# Reshaping a nanobody's interface with a DUF1893 protein

The target was a DUF1893 domain-containing protein from Muribaculaceae.

Target sequence: MNRLVELLHDSGATLVVESRGEVMTFTSRGVKDLFELYTNHRELLQGARVADKVTGAGAAALMALGGVAEYHTDVISEKALSLLDRSGVAGMAEKVVPYIINRAGTGQCPLESLIGDIDNLEEIYDVIVGFMDSLCP

Starting nanobody, numbered sequentially rather than by an antibody scheme: QLQLVESGGGLVQAGGSMRLSCAASGSVENYVFGWHRQAPGKQRELVAAILNSRTGYDDSVKGRFTISRDNTKNTVYLQMNSLKVEDTAVYYCARYTRDDDYPQYWGQGTQVTVSS

The predicted pose of the binder on its target:
């Protein structure tokens, strides 16, 4: 895990995934890269080790649904931590926050808000699908 | 360019109700919209969000505020009930893109003042 965390911090990556002896780096914001992995390359998440910069409830749900074995994250929301703990996904976080603040500092991330108090992973996945399918201008 | 115009703000007594409207110059269907507020001396914060039939609320307003939309009028609403002095703020309508965790489009804001 220390190797993956070092790679996360030393590169421009926001997410690092080790799966089947291969290490992959990603730079997208939010849940985009985990969502792509889960929907199109789900086998890569099964038993994977994940180093993440910022983990909200959506990311936690995708890790749990994907069968991620171990995580490390720089910042995690209380909801995300609860989801990973309930799902038996082992890991640690450098910092726990009440909720994920958006990059501009203008409040809670909208995906975090739309997930709210939902605990069911499949229901959370449906919220993520709707969020990712929202129209882009 | 998408234009967002808020209306409906003003002065109201504590315990009262108020409805804000956000008229969009384009479709509101299948977009994430948020109502944000900025109280004096505080940072702007997300109060409520909507994507089609799914809604989300900040804990401080849950049960008192309701976000909704009318696709035929291209309008997003915020119904505010049981208003408190701490709800005093400028309220902004905003639209997100799917690739961003903060809004790309903002309205100019409408002042809500709750008197005791």

Every structure and every effect on binding below came from a computational prediction, not a measurement.

## The CDR loops along the target's helices

The first design combined G56L in CDR2 with R98G in CDR3. Gly56 had grazed target Ser113 and Leu114, while Arg98 rested against target Ser134 and Cys136. Set against the starting nanobody, which served as the baseline, this variant was a weaker predicted binder. It had no reliable pose, so crowding at position 56 and lost arginine packing both remained possible causes.

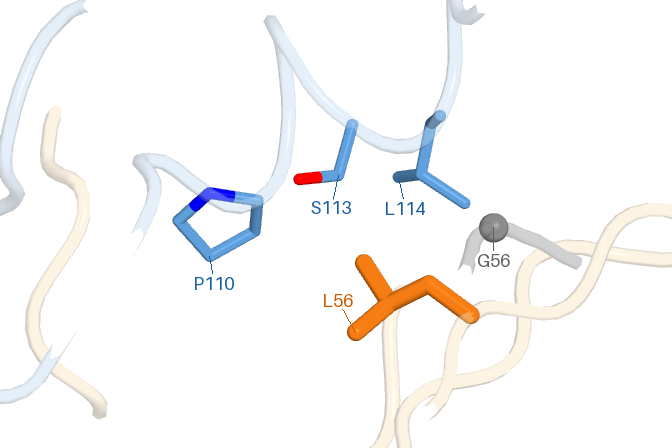
G56L near target Pro110, Ser113 and Leu114, with the old residue in gray, the new one in orange and the target's residues in blue. These views use one predicted model apiece and draw its polar contacts as dashes; the description keeps to bonds found in a majority of the models.

Y31F and Y105W changed aromatic residues in CDR1 and CDR3. Tyr31 had leaned on target Leu135, and Tyr105 only brushed target Pro137. According to the prediction, the pair made the binder no better or worse at holding the target, and the baseline stayed. The binding geometry was uncertain, but the result suggested that the Tyr31 hydroxyl was dispensable.

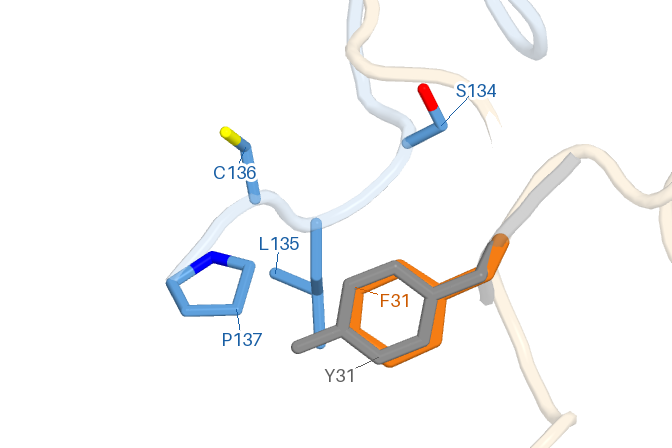
Y31F beside target Ser134, Leu135, Cys136 and Pro137.

L51H replaced a CDR2 leucine that lay against Gly130 in a target helix. With this mutation, predicted binding weakened. The new contacts could not be assigned, but a helical glycine leaves a shallow patch that leucine probably covered better than a polar ring could.

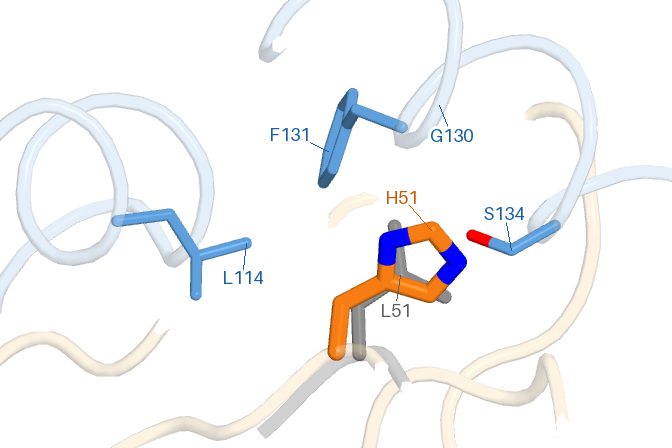
L51H among target Leu114, Gly130, Phe131 and Ser134.

L51F changed the same contact with target Gly130, alongside Y102H, whose tyrosine had touched target Ala104. With both in place, modelled binding was weaker than for the baseline, and no dependable pose emerged. A flat ring might have fitted position 51 poorly whatever its polarity, though Y102H could have shared the blame.

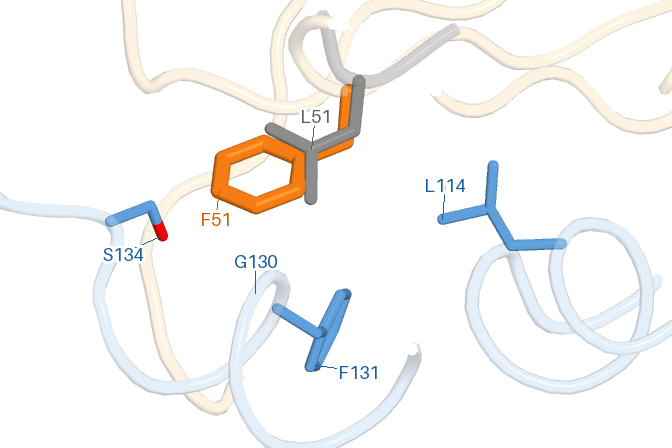
L51F with target Leu114, Gly130, Phe131 and Ser134.

Y31W enlarged the CDR1 ring that met target Leu135. Compared with the baseline, this variant was predicted to be a weaker binder. Its placement was unresolved, but since phenylalanine had seemed acceptable there, the bulk of the indole was a likelier problem than the missing hydroxyl.

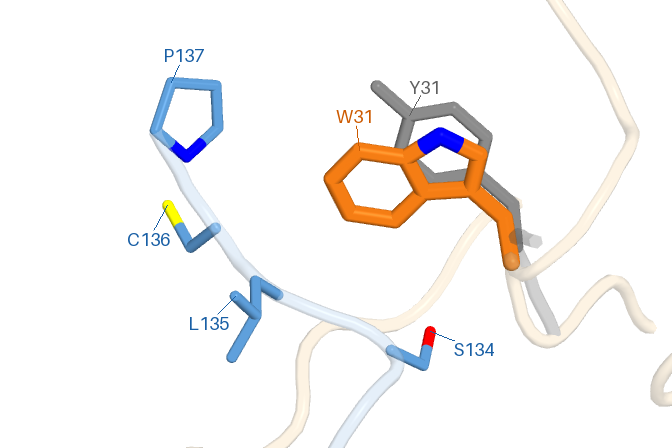
Y31W beside the target stretch from Ser134 to Pro137.

G56R came with Y96H. Gly56 had lightly touched target Ser113 and Leu114, and Tyr96 had sat against target Pro110. The prediction was that these mutations made the binder worse at holding the target, and it offered no trustworthy structure. Aromatic rings pair well with proline, so the smaller, more polar histidine may have given up packing, or arginine may have crowded the helix.

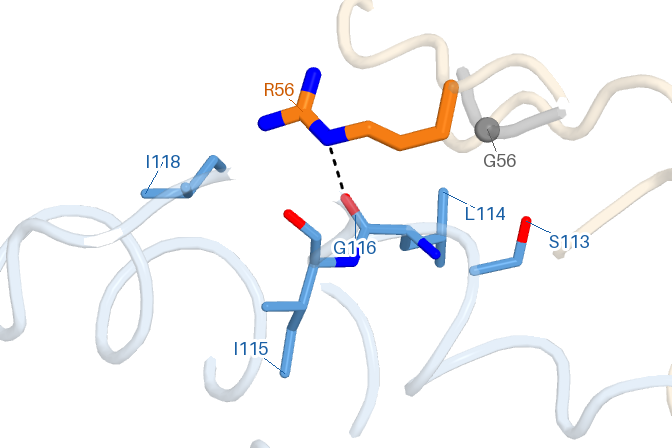
G56R near target Ser113, Leu114, Ile115, Gly116 and Ile118.

A49Q lengthened a CDR2 side chain whose methyl group had met target Leu114. With A49Q, computed binding weakened. No clear pose was available to show why, but a long polar amide plausibly suited this close hydrophobic contact poorly.

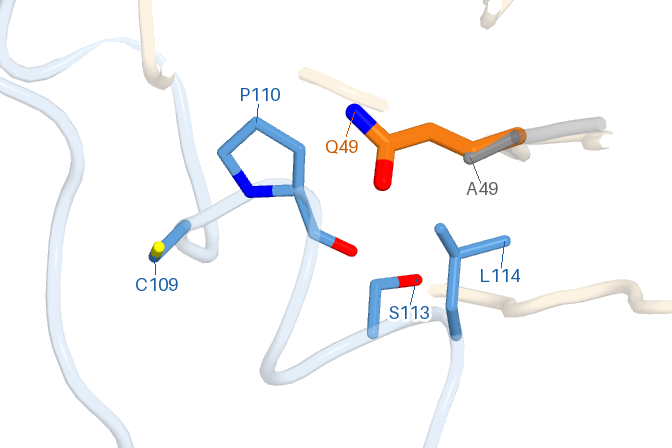
A49Q facing target Cys109, Pro110, Ser113 and Leu114.

G56A added a methyl group where the binder skimmed target Ser113 and Leu114, while D100R reversed the charge of an aspartate salt-bridged to target Arg29. With the pair in place, expected binding was weaker than for the baseline. The complex could not be placed with confidence. Repulsion from target Arg29 was one explanation. Lack of room at position 56 was another, since every design that replaced the glycine had lost ground, though always with a second mutation.

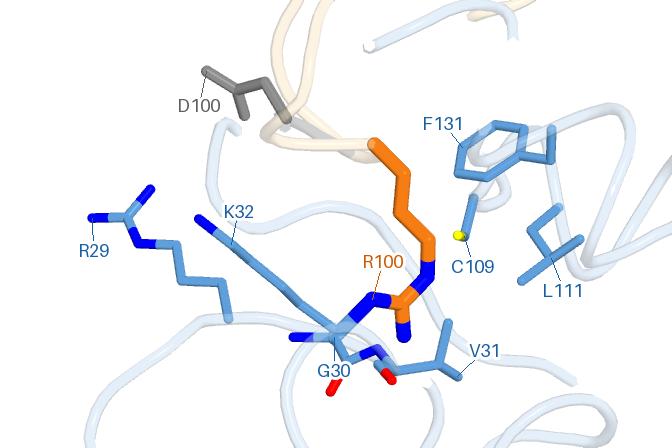
D100R near target Arg29, Gly30, Val31, Lys32 and Phe131.

T55I altered a CDR2 threonine that made only glancing contact with target Leu114. Against the baseline, the variant was a weaker binder in the model. Its pose was uncertain, and the contacts did not explain the loss.

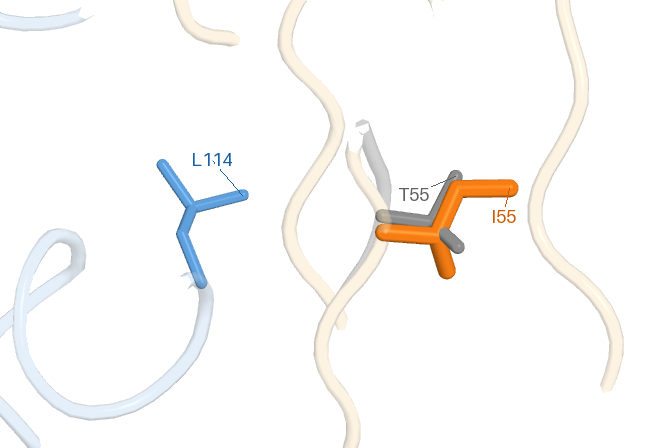
T55I beside target Leu114.

## The CDR3 tip and the target's Arg29 to Lys32 segment

N30G and D100G each removed a side chain. Asn30 had rested on target Leu135 and shared a backbone hydrogen bond with it, while Asp100 paired with target Arg29. According to the prediction, the binder held the target about as well as before, so the starting design remained the baseline. Although no firm pose resulted, this hinted that the Asp100 salt bridge had contributed little.

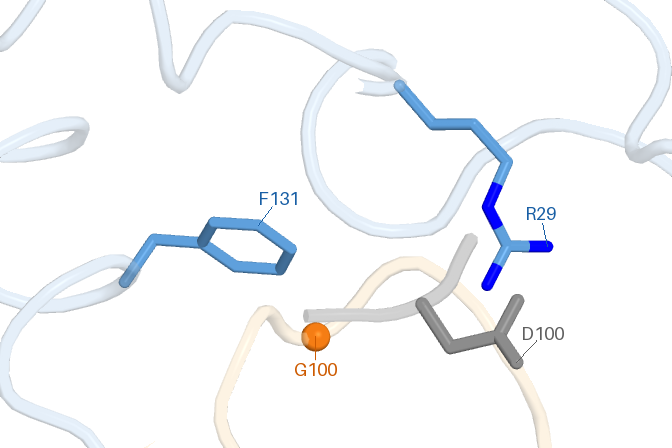
D100G near target Arg29 and Phe131, with the variant laid onto the earlier design's pose.

D100E and D101E extended neighboring acidic side chains by a methylene each. Asp100 had formed the salt bridge with target Arg29, and Asp101 had touched target Asn102. With these mutations, predicted binding improved greatly, and both were carried into a new baseline.

Glu100 nestled against target Gly30, Val31, Phe131 and Leu135 and hydrogen-bonded to the backbone of target Val31 and Lys32. Glu101 stayed against target Asn102 and added a hydrogen bond to it through its own backbone. Binder Arg98 took over the backbone bond to target Leu135, which binder Asn30 and Tyr31 released. The extra length probably let the Glu100 carboxylate reach the start of a target helix, where exposed backbone NH groups welcome a negative charge, although this design alone could not separate the mutations.

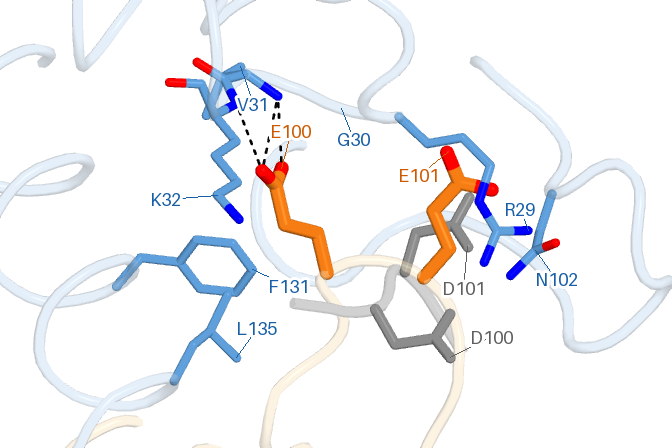
D100E and D101E with target Arg29 to Lys32, Asn102, Phe131 and Leu135.

D99I was combined with E101R. Asp99 had just reached target Leu135, while Glu101 engaged target Asn102. With both mutations in place, computed binding was far weaker than for the baseline, and the pose was unreliable. Making the loop tip much less acidic probably suited it poorly to a region containing target Arg29, Lys32 and Arg103.

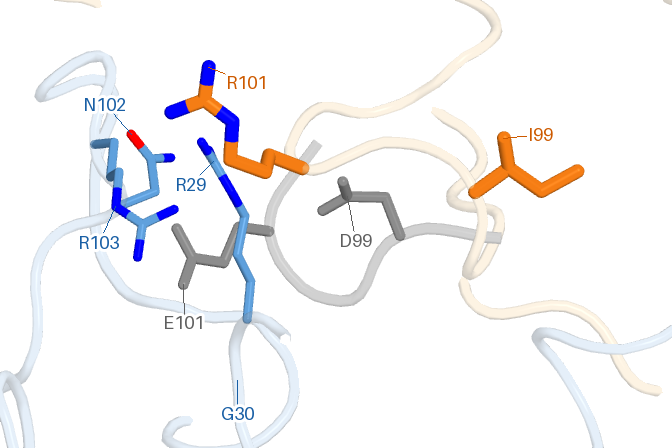
E101R and D99I with target Arg29, Gly30, Asn102 and Arg103.

T97D changed a threonine that brushed target Leu135, and E101D restored aspartate at the contact with target Asn102. Set against the baseline, this variant was an equivalent predicted binder and was not kept. Asp97 grazed target Ser134 and Leu135, Asp101 preserved the interactions with target Asn102, and Glu100 lost its packing against target Val31. The apparent tolerance at position 101 pointed to Glu100 as the main source of the earlier gain.

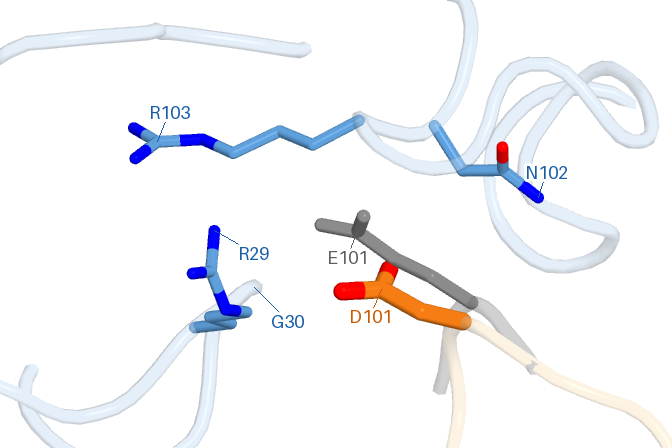
E101D near target Arg29, Gly30, Asn102 and Arg103.

D99W put a large aromatic group where aspartate had made faint contact with target Leu135. According to the prediction, it made the binder much worse at holding the target. Trp99 settled against target Lys32 and Met132, binder Asn30 and Tyr31 returned to target Leu135, and binder Leu46 met target Gly107. However, Arg98 lost its backbone bond to target Leu135, and Glu100 lost its packing against target Gly30 and its hydrogen bond to target Val31. The new contacts apparently came at the price of unseating Glu100.

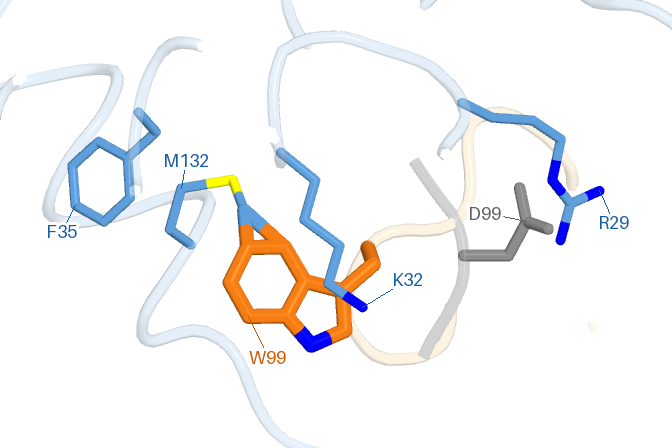
D99W among target Arg29, Lys32, Phe35 and Met132.

E100L replaced the glutamate that lay against target Gly30, Val31, Phe131 and Leu135 and bonded to the helix backbone. With E100L, modelled binding weakened sharply, leaving no credible pose. Leucine offered hydrophobic surface but no side-chain hydrogen bond acceptor, which supported the idea that this site needed a carboxylate at the right reach.

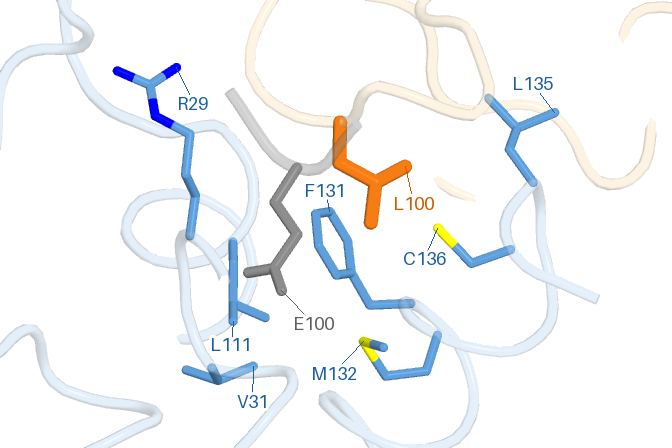
E100L near target Arg29, Val31, Leu111, Phe131 and Leu135.

## CDR3 and the target's Asn102 to Ala104 loop

D58E was paired with E101D. Asp58 in CDR2 had no consistent target contact, while Glu101 touched and hydrogen-bonded to target Asn102. With these in place, predicted binding was about the same as for the baseline, which was retained. Glu58 found no steady partner, and Asp101 lay against target Asn102 and Arg103 without the hydrogen bond. Glu100 lost its packing against target Val31 and its bond to target Lys32, suggesting that part of its network could loosen at little cost.

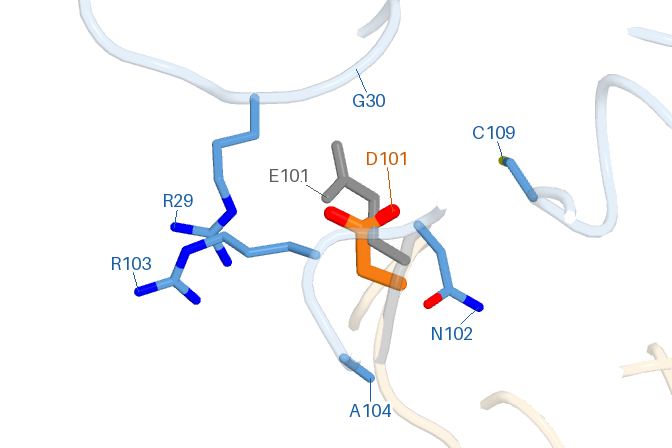
E101D with target Arg29, Asn102, Arg103, Ala104 and Cys109.

T97D was next combined with Y102H. Thr97 had skimmed target Leu135, and Tyr102 had rested on target Ala104. Relative to the baseline, this variant was a stronger predicted binder, and both mutations were carried forward. Asp97 still only skimmed target Leu135, His102 made slight contact with target Ala104, and Arg98 lost its backbone bond to target Leu135. These contacts did not explain the gain, and neither mutation had been tested alone.

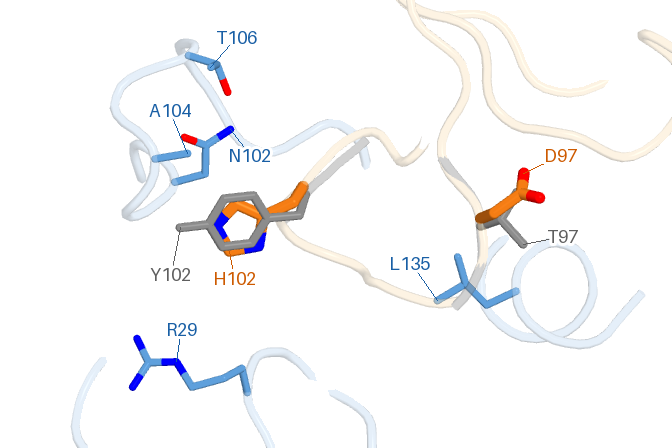
Y102H and T97D with target Arg29, Asn102, Ala104, Thr106 and Leu135.

H102L replaced the histidine that hardly reached target Ala104. According to the prediction, it made the binder better at holding the target, and it joined the baseline. Leu102 fitted against target Asn102, Arg103 and Ala104. Target Arg103 also gained a salt bridge with binder Asp99, while Glu101 packed against that arginine and hydrogen-bonded to its backbone. Framework Leu46 lost contact with target Gln108. The branched leucine probably matched the target loop better than histidine had, helping its acidic neighbors to engage.

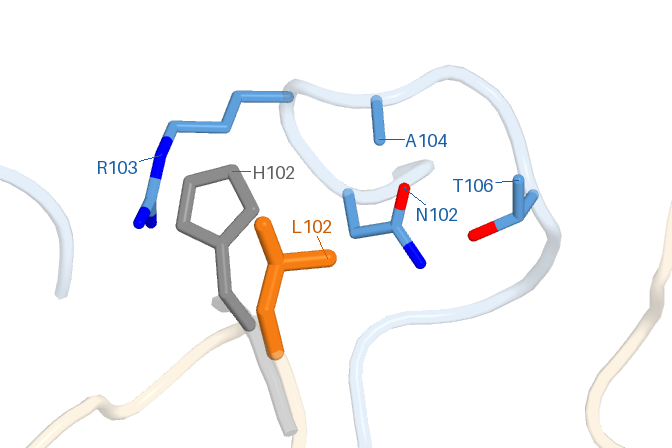
H102L beside target Asn102, Arg103, Ala104 and Thr106.

## The whole interface

The best design carried T97D, D100E, D101E and Y102L. It was predicted to bind far more strongly than the starting nanobody, and its interface was modelled with confidence.

Final sequence: QLQLVESGGGLVQAGGSMRLSCAASGSVENYVFGWHRQAPGKQRELVAAILNSRTGYDDSVKGRFTISRDNTKNTVYLQMNSLKVEDTAVYYCARYDRDEELPQYWGQGTQVTVSS

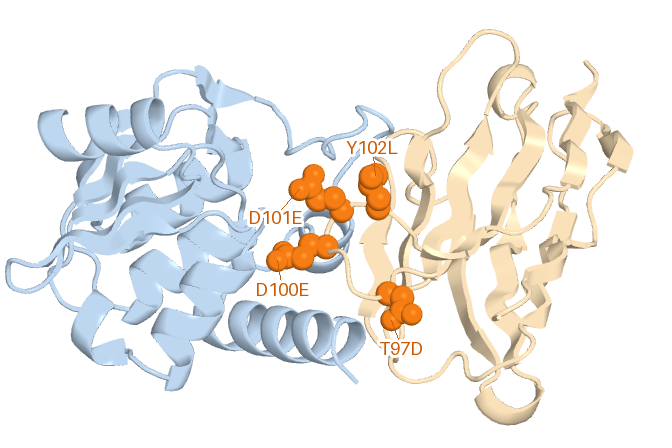
The whole final complex, with the target in pale blue, the binder in pale orange and the side chains that differ from the start as orange spheres.

The predictions most clearly favored glutamate at binder position 100, long enough to hydrogen-bond to the backbone of target Val31 and Lys32 while lying against target Phe131 and Leu135. They also favored acidic neighbors. In the final model, Asp99 paired with target Arg103 and Glu101 with target Arg29, though aspartate had seemed adequate at position 101 in earlier designs. At position 102, leucine was preferred to histidine against the target loop.

Elsewhere, the predictions favored keeping the original packing: small Ala49 against target Leu114, aliphatic Leu51 across target Leu114, Gly130 and Phe131, and a ring no larger than tyrosine at position 31, which ended up against target Pro137. Thr55 was better kept than changed to isoleucine, while the case for Gly56 and Tyr96 rested on paired mutations. Salt bridges from binder Arg54 and Lys62 to target Glu123 and Asp117, respectively, appeared in both the starting and final models but were never tested.

The changes to avoid, on these predictions, were a long polar side chain at position 49, a ring at 51, tryptophan at 31, and hydrophobic or positively charged replacements for the acidic residues at the CDR3 tip.